User: The target is a DUF98 domain-containing protein from Nocardia.

Target sequence: MTSVQPAEVLLRRHFQALAARPSSWKDLRVADLSAYHRSVLLTDGTVTRTVEAHALEPITVDCTAQYETARTADNAGWLDLAPDEPVIARHVNLIGAHTETRYARAESLIVPGRLPDAFATALVVEPAGIGAALQATESYRQLLYYGTTTDAICARCYRIVTNGRPAIVIREWFLR

Starting binder: GPTEEEKEEAKVLRKIAFELADELEKKGNPNLAEIFRDKVREHYDDPEFLFKAVRNLIKLVLQ

The two are predicted to dock like this:
């Protein structure tokens, strides 16, 4: 067993569905990533704060789209949706407040009926505050797969399970 | 409780919010629109909340 294989296992072991990674995502060697990029692939904490630590500037969450979509939408299979259950798509950029650098972007599919009232409030008035609304709920992050795309250094997909049901599936691309 | 000025401001903002929610629904977002309506009704006399909701609704209708 080579040293490269053990290092790759350190990150891969935390992802529960690497075989389900879309063909548009490419494999990557975790040894080629910076400590920061390896950390954001694994974190179950607030991504925005981790990006702030990397960028050393405040990070603005810029919501670029929020709309209802179908249960047949790409990536929706992770939500185990009922036939008529509404799904909201939400796209954001993580932007450096001083430099306007785009450090990351995310695409989420959200099942609002599975989430607490505080989340509905956040959707209405504080799109950037959705992560904080989840802190008060019985939830956890289930890491699914990681890889890279043409425009990203690395990327991950995970879902948030609340009250025993998947409520959100997220793809995050780390660009800087 | 809310002042008479706050109640009047909230009344104006509620009217705007419901009109925008109707537009959001017409654009294919009926359940998202209803989430907004529920929160507007819940915060009936809170102009600060209603202003933020209207601002967000404008952004979503224009997207």
């Amino acid at each position: 067993m080579t040293s490269v294989q053990p290092a790759e296992v350190l990150l891969r072991r935390h992802f529960q569905a690497l075989a389900a990674r879309p063909s548009s995502w490419k494999d990557l060697r975790v040894a080629d990533l910076s400590a920061y990029h390896r950390s954001v692939l694994l974190t179950d904490g607030t991504v925005t704060r981790t990006v702030e630590a990397h960028a050393l500037e405040p990070i603005t969450v810029d919501c670029t789209a929020q709309y209802e979509t179908a249960r047949t939408a790409d990536n929706a299979g992770w939500l185990d949706l009922a036939p008529d259950e509404p799904v909201i798509a939400r796209h954001v950029n993580l932007i450096g407040a001083h430099t306007e650098t785009r450090y990351a972007r995310a695409e989420s599919l959200i099942v609002p009926g599975r989430l607490p009232d505080a989340f509905a409030t956040a959707l209405v008035v504080e799109p950037a505050g959705i992560g904080a609304a989840l802190q008060a709920t019985e939830s956890y992050r289930q890491l699914l797969y990681y890889g890279t795309t043409t425009d990203a250094i690395c990327a991950r997909c995970y879902r948030i399970v609340t009250n025993g049901r998947p409520a959100i599936v997220i793809r995050e691309w780390f660009l800087r | 409780g809310p002042t008479e000025e706050e109640k009047e401001e909230a009344k104006v903002l509620r009217k705007i919010a419901f009109e925008l929610a109707d537009e959001l629904e017409k654009k294919g977002n009926p359940n998202l629109a209803e989430i907004f309506r529920d929160k507007v009704r819940e915060h009936y006399d809170d102009p600060e909340f209603l202003f933020k909701a209207v601002r967000n609704l404008i952004k979503l209708v224009l997207q």

All structures and binding effects here are computed estimates, and none has been tested experimentally.

What does L32F+K39P do in the binder's second helix?

Advisor: Predicted binding is weaker. F32 adds packing on target Y67 and I88, but P39 gives up lysine's salt bridge to target D117, its hydrogen bond to T121 and most of its packing. Those losses, with proline's tendency to disrupt helices, probably outweigh any gain.

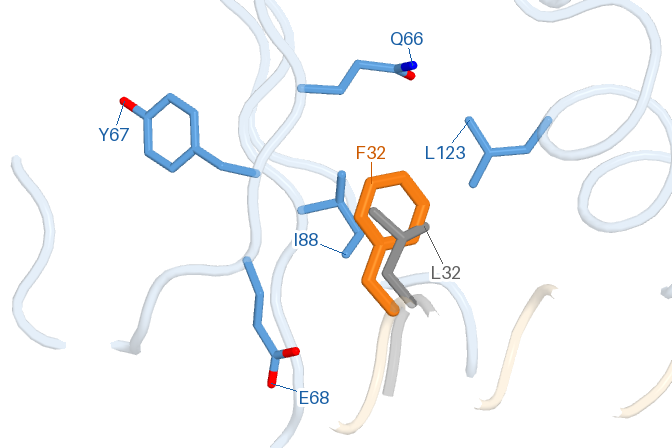
L32F beside target Q66, E68 and I88, with the old side chain gray, the new orange and target residues blue. The close-ups each come from a single predicted structure, whose polar contacts are dashed; the text counts only contacts that most of the models share.

User: And K39S+N56I, in the second and third helices?

Advisor: Predicted binding is far weaker, with no reliable pose. Serine is likely too short to reach target D117, and isoleucine cannot reproduce N56's side-chain hydrogen bonds to the backbone of target L123 and V124.

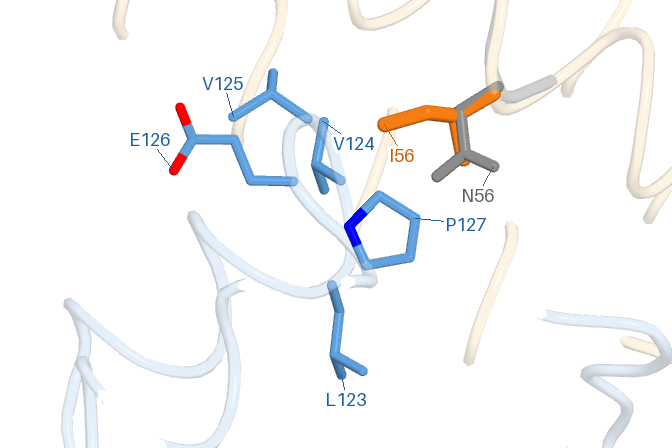
N56I overlaid on the earlier pose, near target L123, V124 and P127.

User: What about L32F+E42R?

Advisor: Predicted binding is stronger, and this becomes the incumbent. E42, in the second helix, sat near target D117, negative against negative; R42 turns that into a salt bridge. F32 keeps its contacts with target Q66 and E68 and adds hydrophobic packing on I88. Both changes plausibly help, though their shares are unknown.

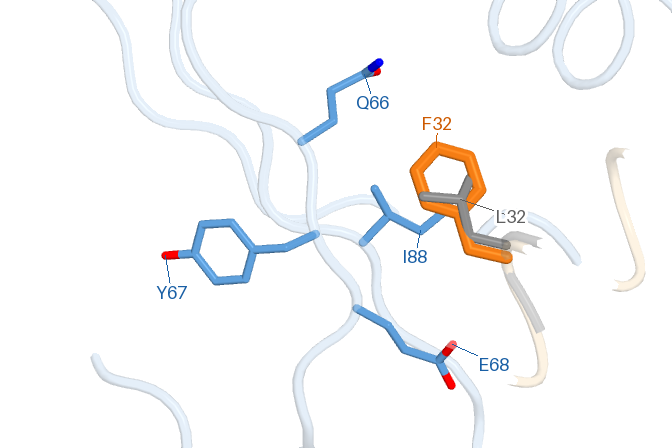
L32F beside target Q66, E68 and I88.

User: Next is F32L+F36Y, both in the second helix.

Advisor: The pair gives weaker predicted binding than the incumbent. L32 touches target I88 but loses Q66, while Y36 packs on target V124 as phenylalanine did, gaining no target hydrogen bond. Binder N56 also loses its bond to target L123, suggesting a subtly poorer fit.

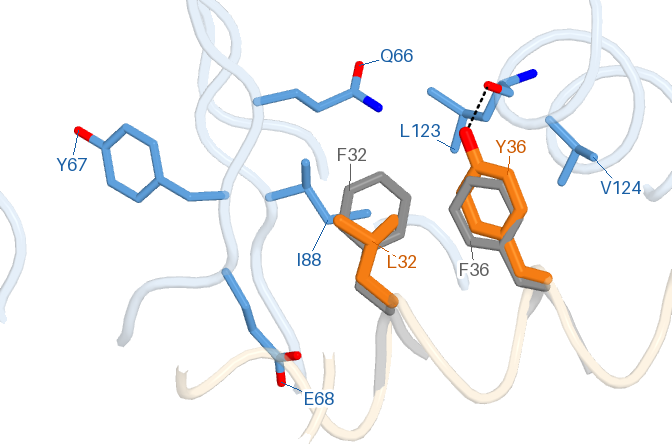
F32L+F36Y near target Q66, I88 and V124.

User: How does N31R+I35L fare, early in that helix?

Advisor: It comes out weaker in predicted binding. R31 replaces asparagine's side-chain hydrogen bond to target E68 with salt bridges to E68 and D84, while L35 packs on target V124 instead of P112. The contacts don't readily explain the decline, though exposed salt bridges often contribute little.

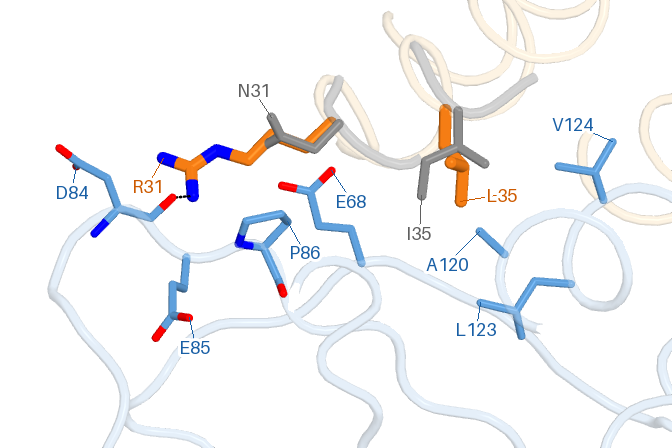
N31R+I35L near target E68, D84 and V124.

User: And F49Y+K52E in the third helix?

Advisor: Predicted binding becomes much weaker, and the binder's placement is uncertain. F49 rested on target T121, V124 and V125, and K52 on V125. A hydroxyl and a short acidic side chain may suit this largely nonpolar patch poorly.

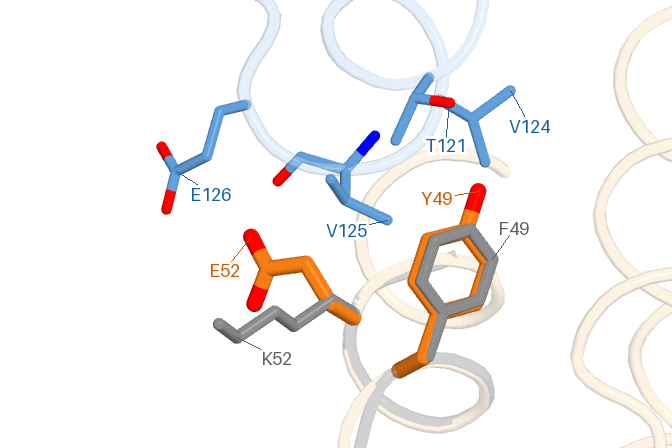
F49Y+K52E overlaid on the earlier pose, near target T121, V124 and V125.

User: What follows from N31V+F32K?

Advisor: Far weaker predicted binding, without a dependable pose. Valine cannot make N31's side-chain hydrogen bond to target E68, and lysine brings charge where F32 covered hydrophobic target I88. Either could be responsible.

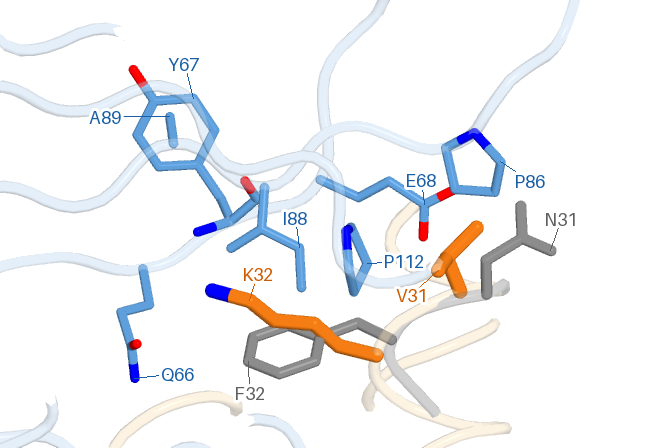
N31V+F32K overlaid on the earlier pose, near target E68, P86 and I88.

User: How about P30R+N56E?

Advisor: Predicted binding is much weaker, and no trustworthy pose emerges. P30 starts the second helix and packs on target E68, so arginine may loosen that turn. Unlike asparagine, charged E56 cannot donate side-chain hydrogen bonds to the target's backbone carbonyls.

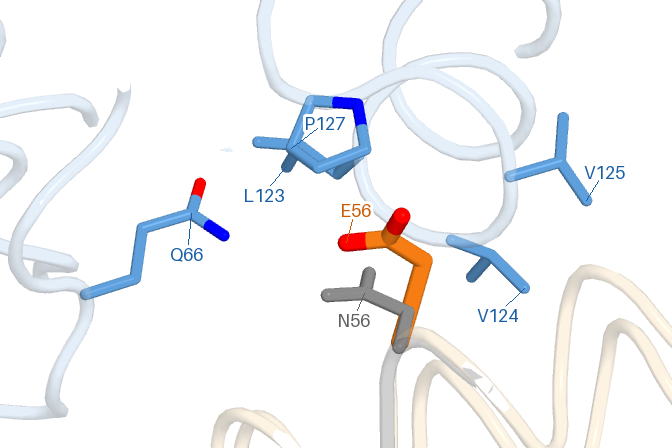
N56E overlaid on the earlier pose, near target L123, V124 and P127.

User: What does F36Y+A53V give?

Advisor: The prediction is far weaker binding, with the pose unresolved. F36 packed on target V124, while A53, in the third helix, only grazed target V124 and V125. Y36 retained a pose in round 4, so crowding by valine is a reasonable, unproven suspect.

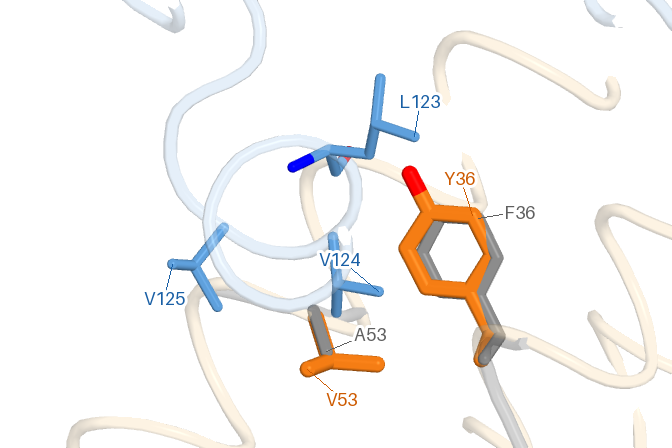
F36Y+A53V overlaid on the earlier pose, near target V124 and V125.

User: And N29S+F32L, starting in the loop before the second helix?

Advisor: Predicted binding is weaker. S29 keeps the hydrogen bond to target E68's backbone but loses asparagine's packing there. As in round 4, L32 loses target Q66, and binder N56 loses its bond to target L123, here gaining one to V125. The repetition suggests phenylalanine fits position 32 better than leucine.

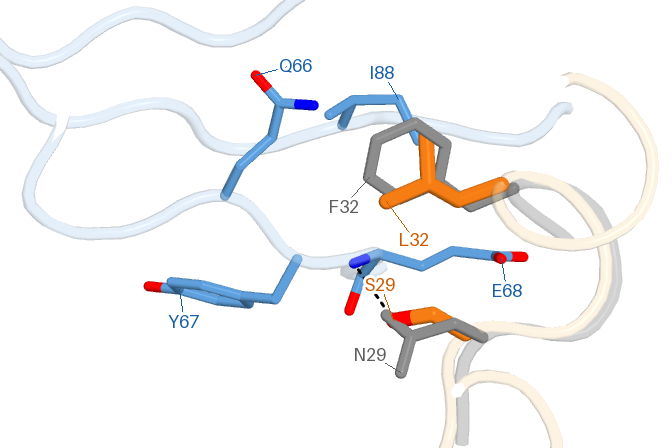
N29S+F32L near target Q66, E68 and I88.

User: What happens with N29Y+N31R?

Advisor: Predicted binding turns far weaker, leaving no credible pose. Both asparagines hydrogen-bonded to target E68. Since R31 allowed a pose in round 5, bulky Y29 may be the problem, or perhaps replacing both together is.

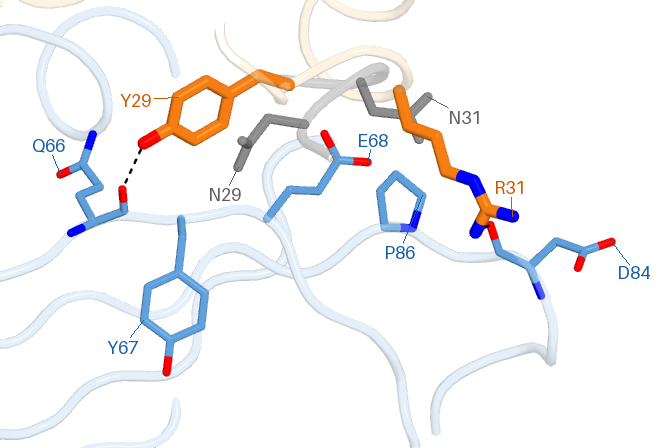
N29Y+N31R near target E68, D84 and P86.

User: And N29R+I35H?

Advisor: These give much weaker predicted binding and no settled pose. Arginine may be too long to reproduce N29's bond to target E68's backbone, despite its complementary charge. Histidine is a more polar partner for target P112 than isoleucine was.

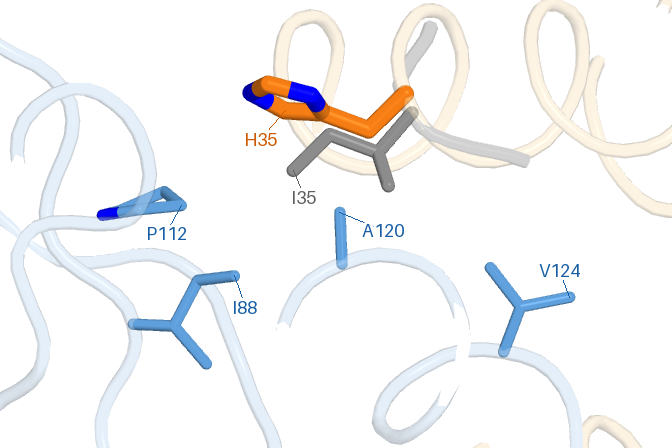
I35H overlaid on the earlier pose, near target I88, P112 and V124.

User: Where does F49Y+A53T land?

Advisor: Far weaker in predicted binding, with an unreliable pose. Both swaps add hydroxyls facing target V124 and V125, where burying them could be costly. The result echoes round 6, but Y49 has a companion swap each time, so its own effect stays uncertain.

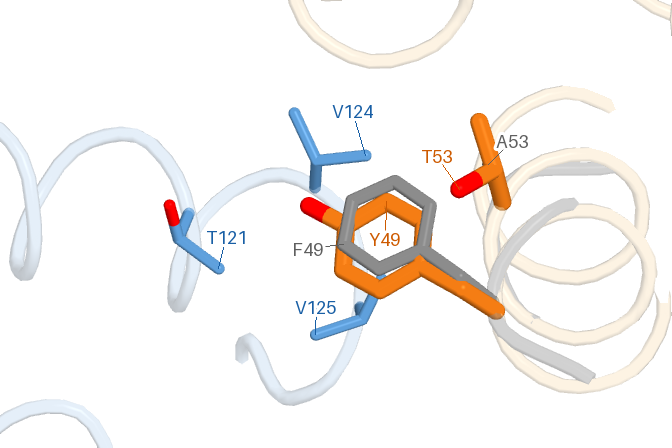
F49Y+A53T overlaid on the earlier pose, near target T121, V124 and V125.

User: What about F36W+K39A?

Advisor: Predicted binding is much weaker. W36 still packs on target V124, but A39 makes no consistent contact, losing target D117, A120, T121 and V124. Binder F49 and N56 also shed contacts. Losing lysine probably hurts, and the larger ring may displace neighbors.

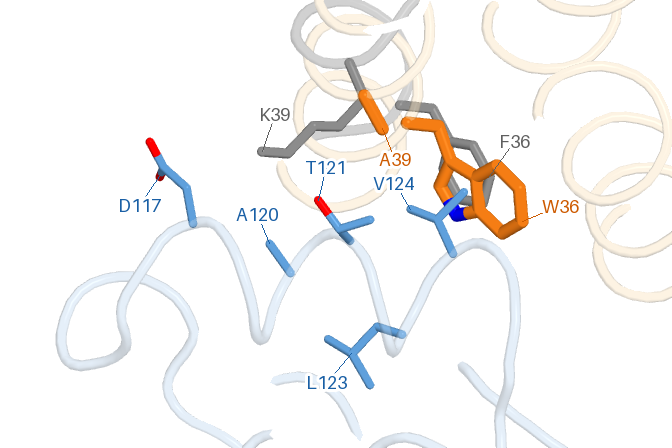
F36W+K39A near target D117, T121 and V124.

User: And F36M+N56T?

Advisor: The models give far weaker binding and no firm pose. Flexible methionine replaces the ring against target V124. Threonine is polar, but probably too short to make N56's bonds to the backbone of target L123 and V124.

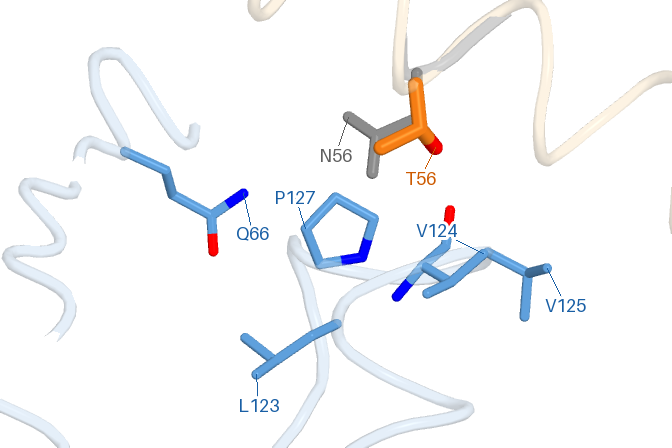
N56T overlaid on the earlier pose, near target L123, V124 and P127.

User: How does N29Q+F32E compare?

Advisor: Its predicted binding is much weaker, with no convincing pose. Glutamine's extra length may misplace the amide that bonded to target E68's backbone. E32 trades the ring on target I88 for a negative charge near acidic E68, a likely mismatch.

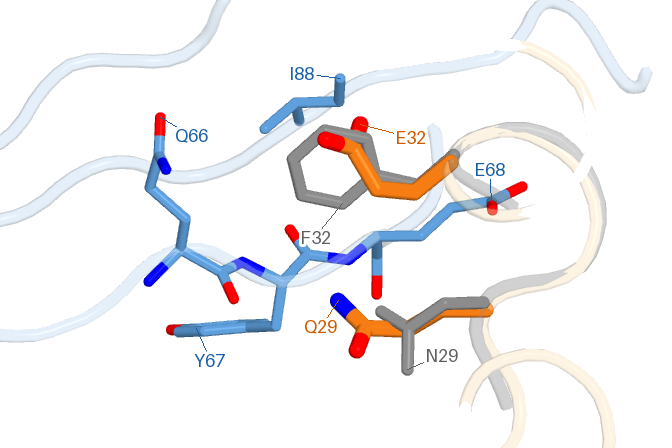
N29Q+F32E overlaid on the earlier pose, near target Q66, E68 and I88.

User: What comes of F32M+A53P?

Advisor: Predicted binding is far weaker. M32 touches more of the target, adding Y67 and V124, and P53 packs on target V125. However, binder K39 loses its salt bridge, I35 leaves target P112, and P30 leaves target E68. Proline may distort the third helix and shift the interface.

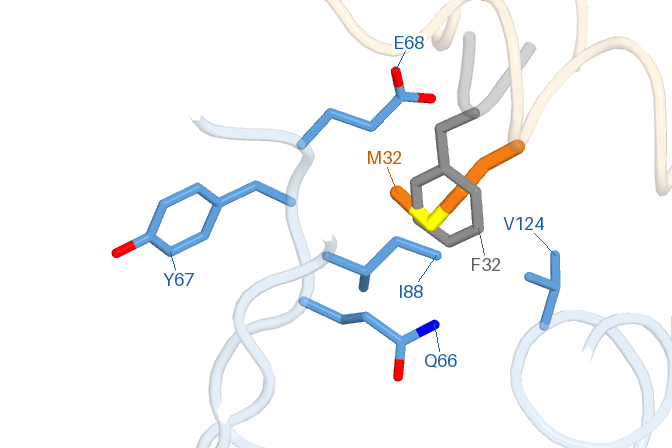
F32M beside target Q66, Y67, I88 and V124.

User: And F36L+N56F?

Advisor: Again predicted binding is much weaker, and the pose is undetermined. Leucine keeps a hydrophobic group for target V124, but F56 substitutes a bulky ring for the amide that bonded to the target's backbone. Every replacement of N56 so far accompanies a lost pose, which points toward that swap.

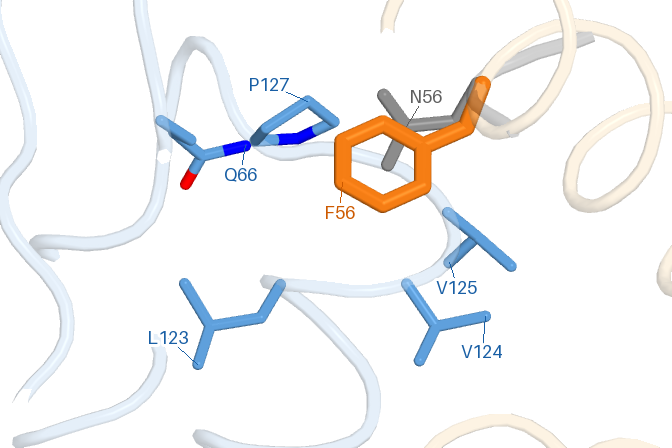
N56F overlaid on the earlier pose, near target L123, V124 and P127.

User: What does F36I+K52L do?

Advisor: Predicted binding is stronger, making this the new incumbent. L52 packs on target V125 as lysine did, but without a charge, plausibly a better match. I36 only brushes target V124; binder K39 and F49 lose that contact, while F32 gains it and leaves target Q66. Binder N56 adds packing on target V125, and binder Q63 on target A65. Neither swap can be credited alone.

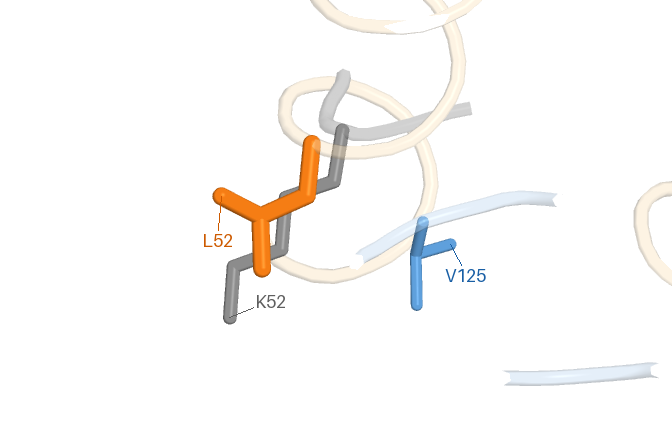
K52L beside target V125.

User: Which design is best overall, and what does this target want?

Advisor: The best carries L32F+F36I+E42R+K52L, and its predicted binding is far stronger than the starting binder's, with a confidently modeled interface.

Final binder: GPTEEEKEEAKVLRKIAFELADELEKKGNPNFAEIIRDKVRRHYDDPEFLFLAVRNLIKLVLQ

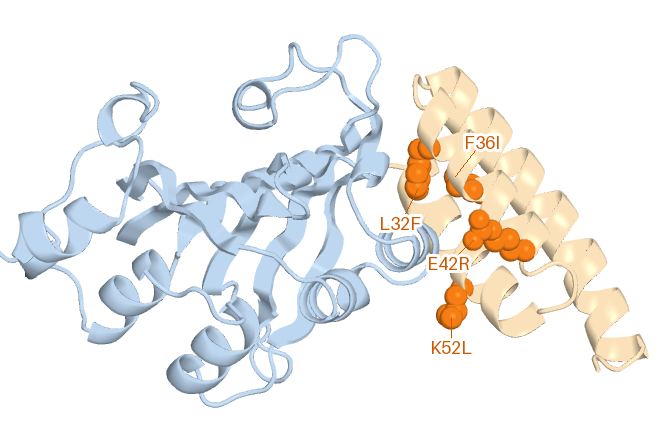
The final complex, with the target pale blue, the binder pale orange and the changed side chains as orange spheres.

Because the swaps come in pairs, preferences at single positions are inferences. The predictions favor hydrophobic side chains over the target's nonpolar surface: binder F32 on target I88, L123 and V124, I35 on P112, F49 on T121 and V125, and L52 on V125. Nearby, they favor isoleucine at binder position 36 alongside L52, and a small alanine at 53.

They also favor positive charge facing target D117, supplied by binder K39 and R42, and compact amides for hydrogen bonding. Binder N29 and N31 flank P30 and hold target E68, while N56 bonds to the backbone of target L123 and V124.

The models argue against replacing those asparagines or K39, putting charge at binder position 32, adding hydroxyls or acids against the target's valines, and introducing proline within a helix. Extra contacts alone do not ensure stronger predicted binding.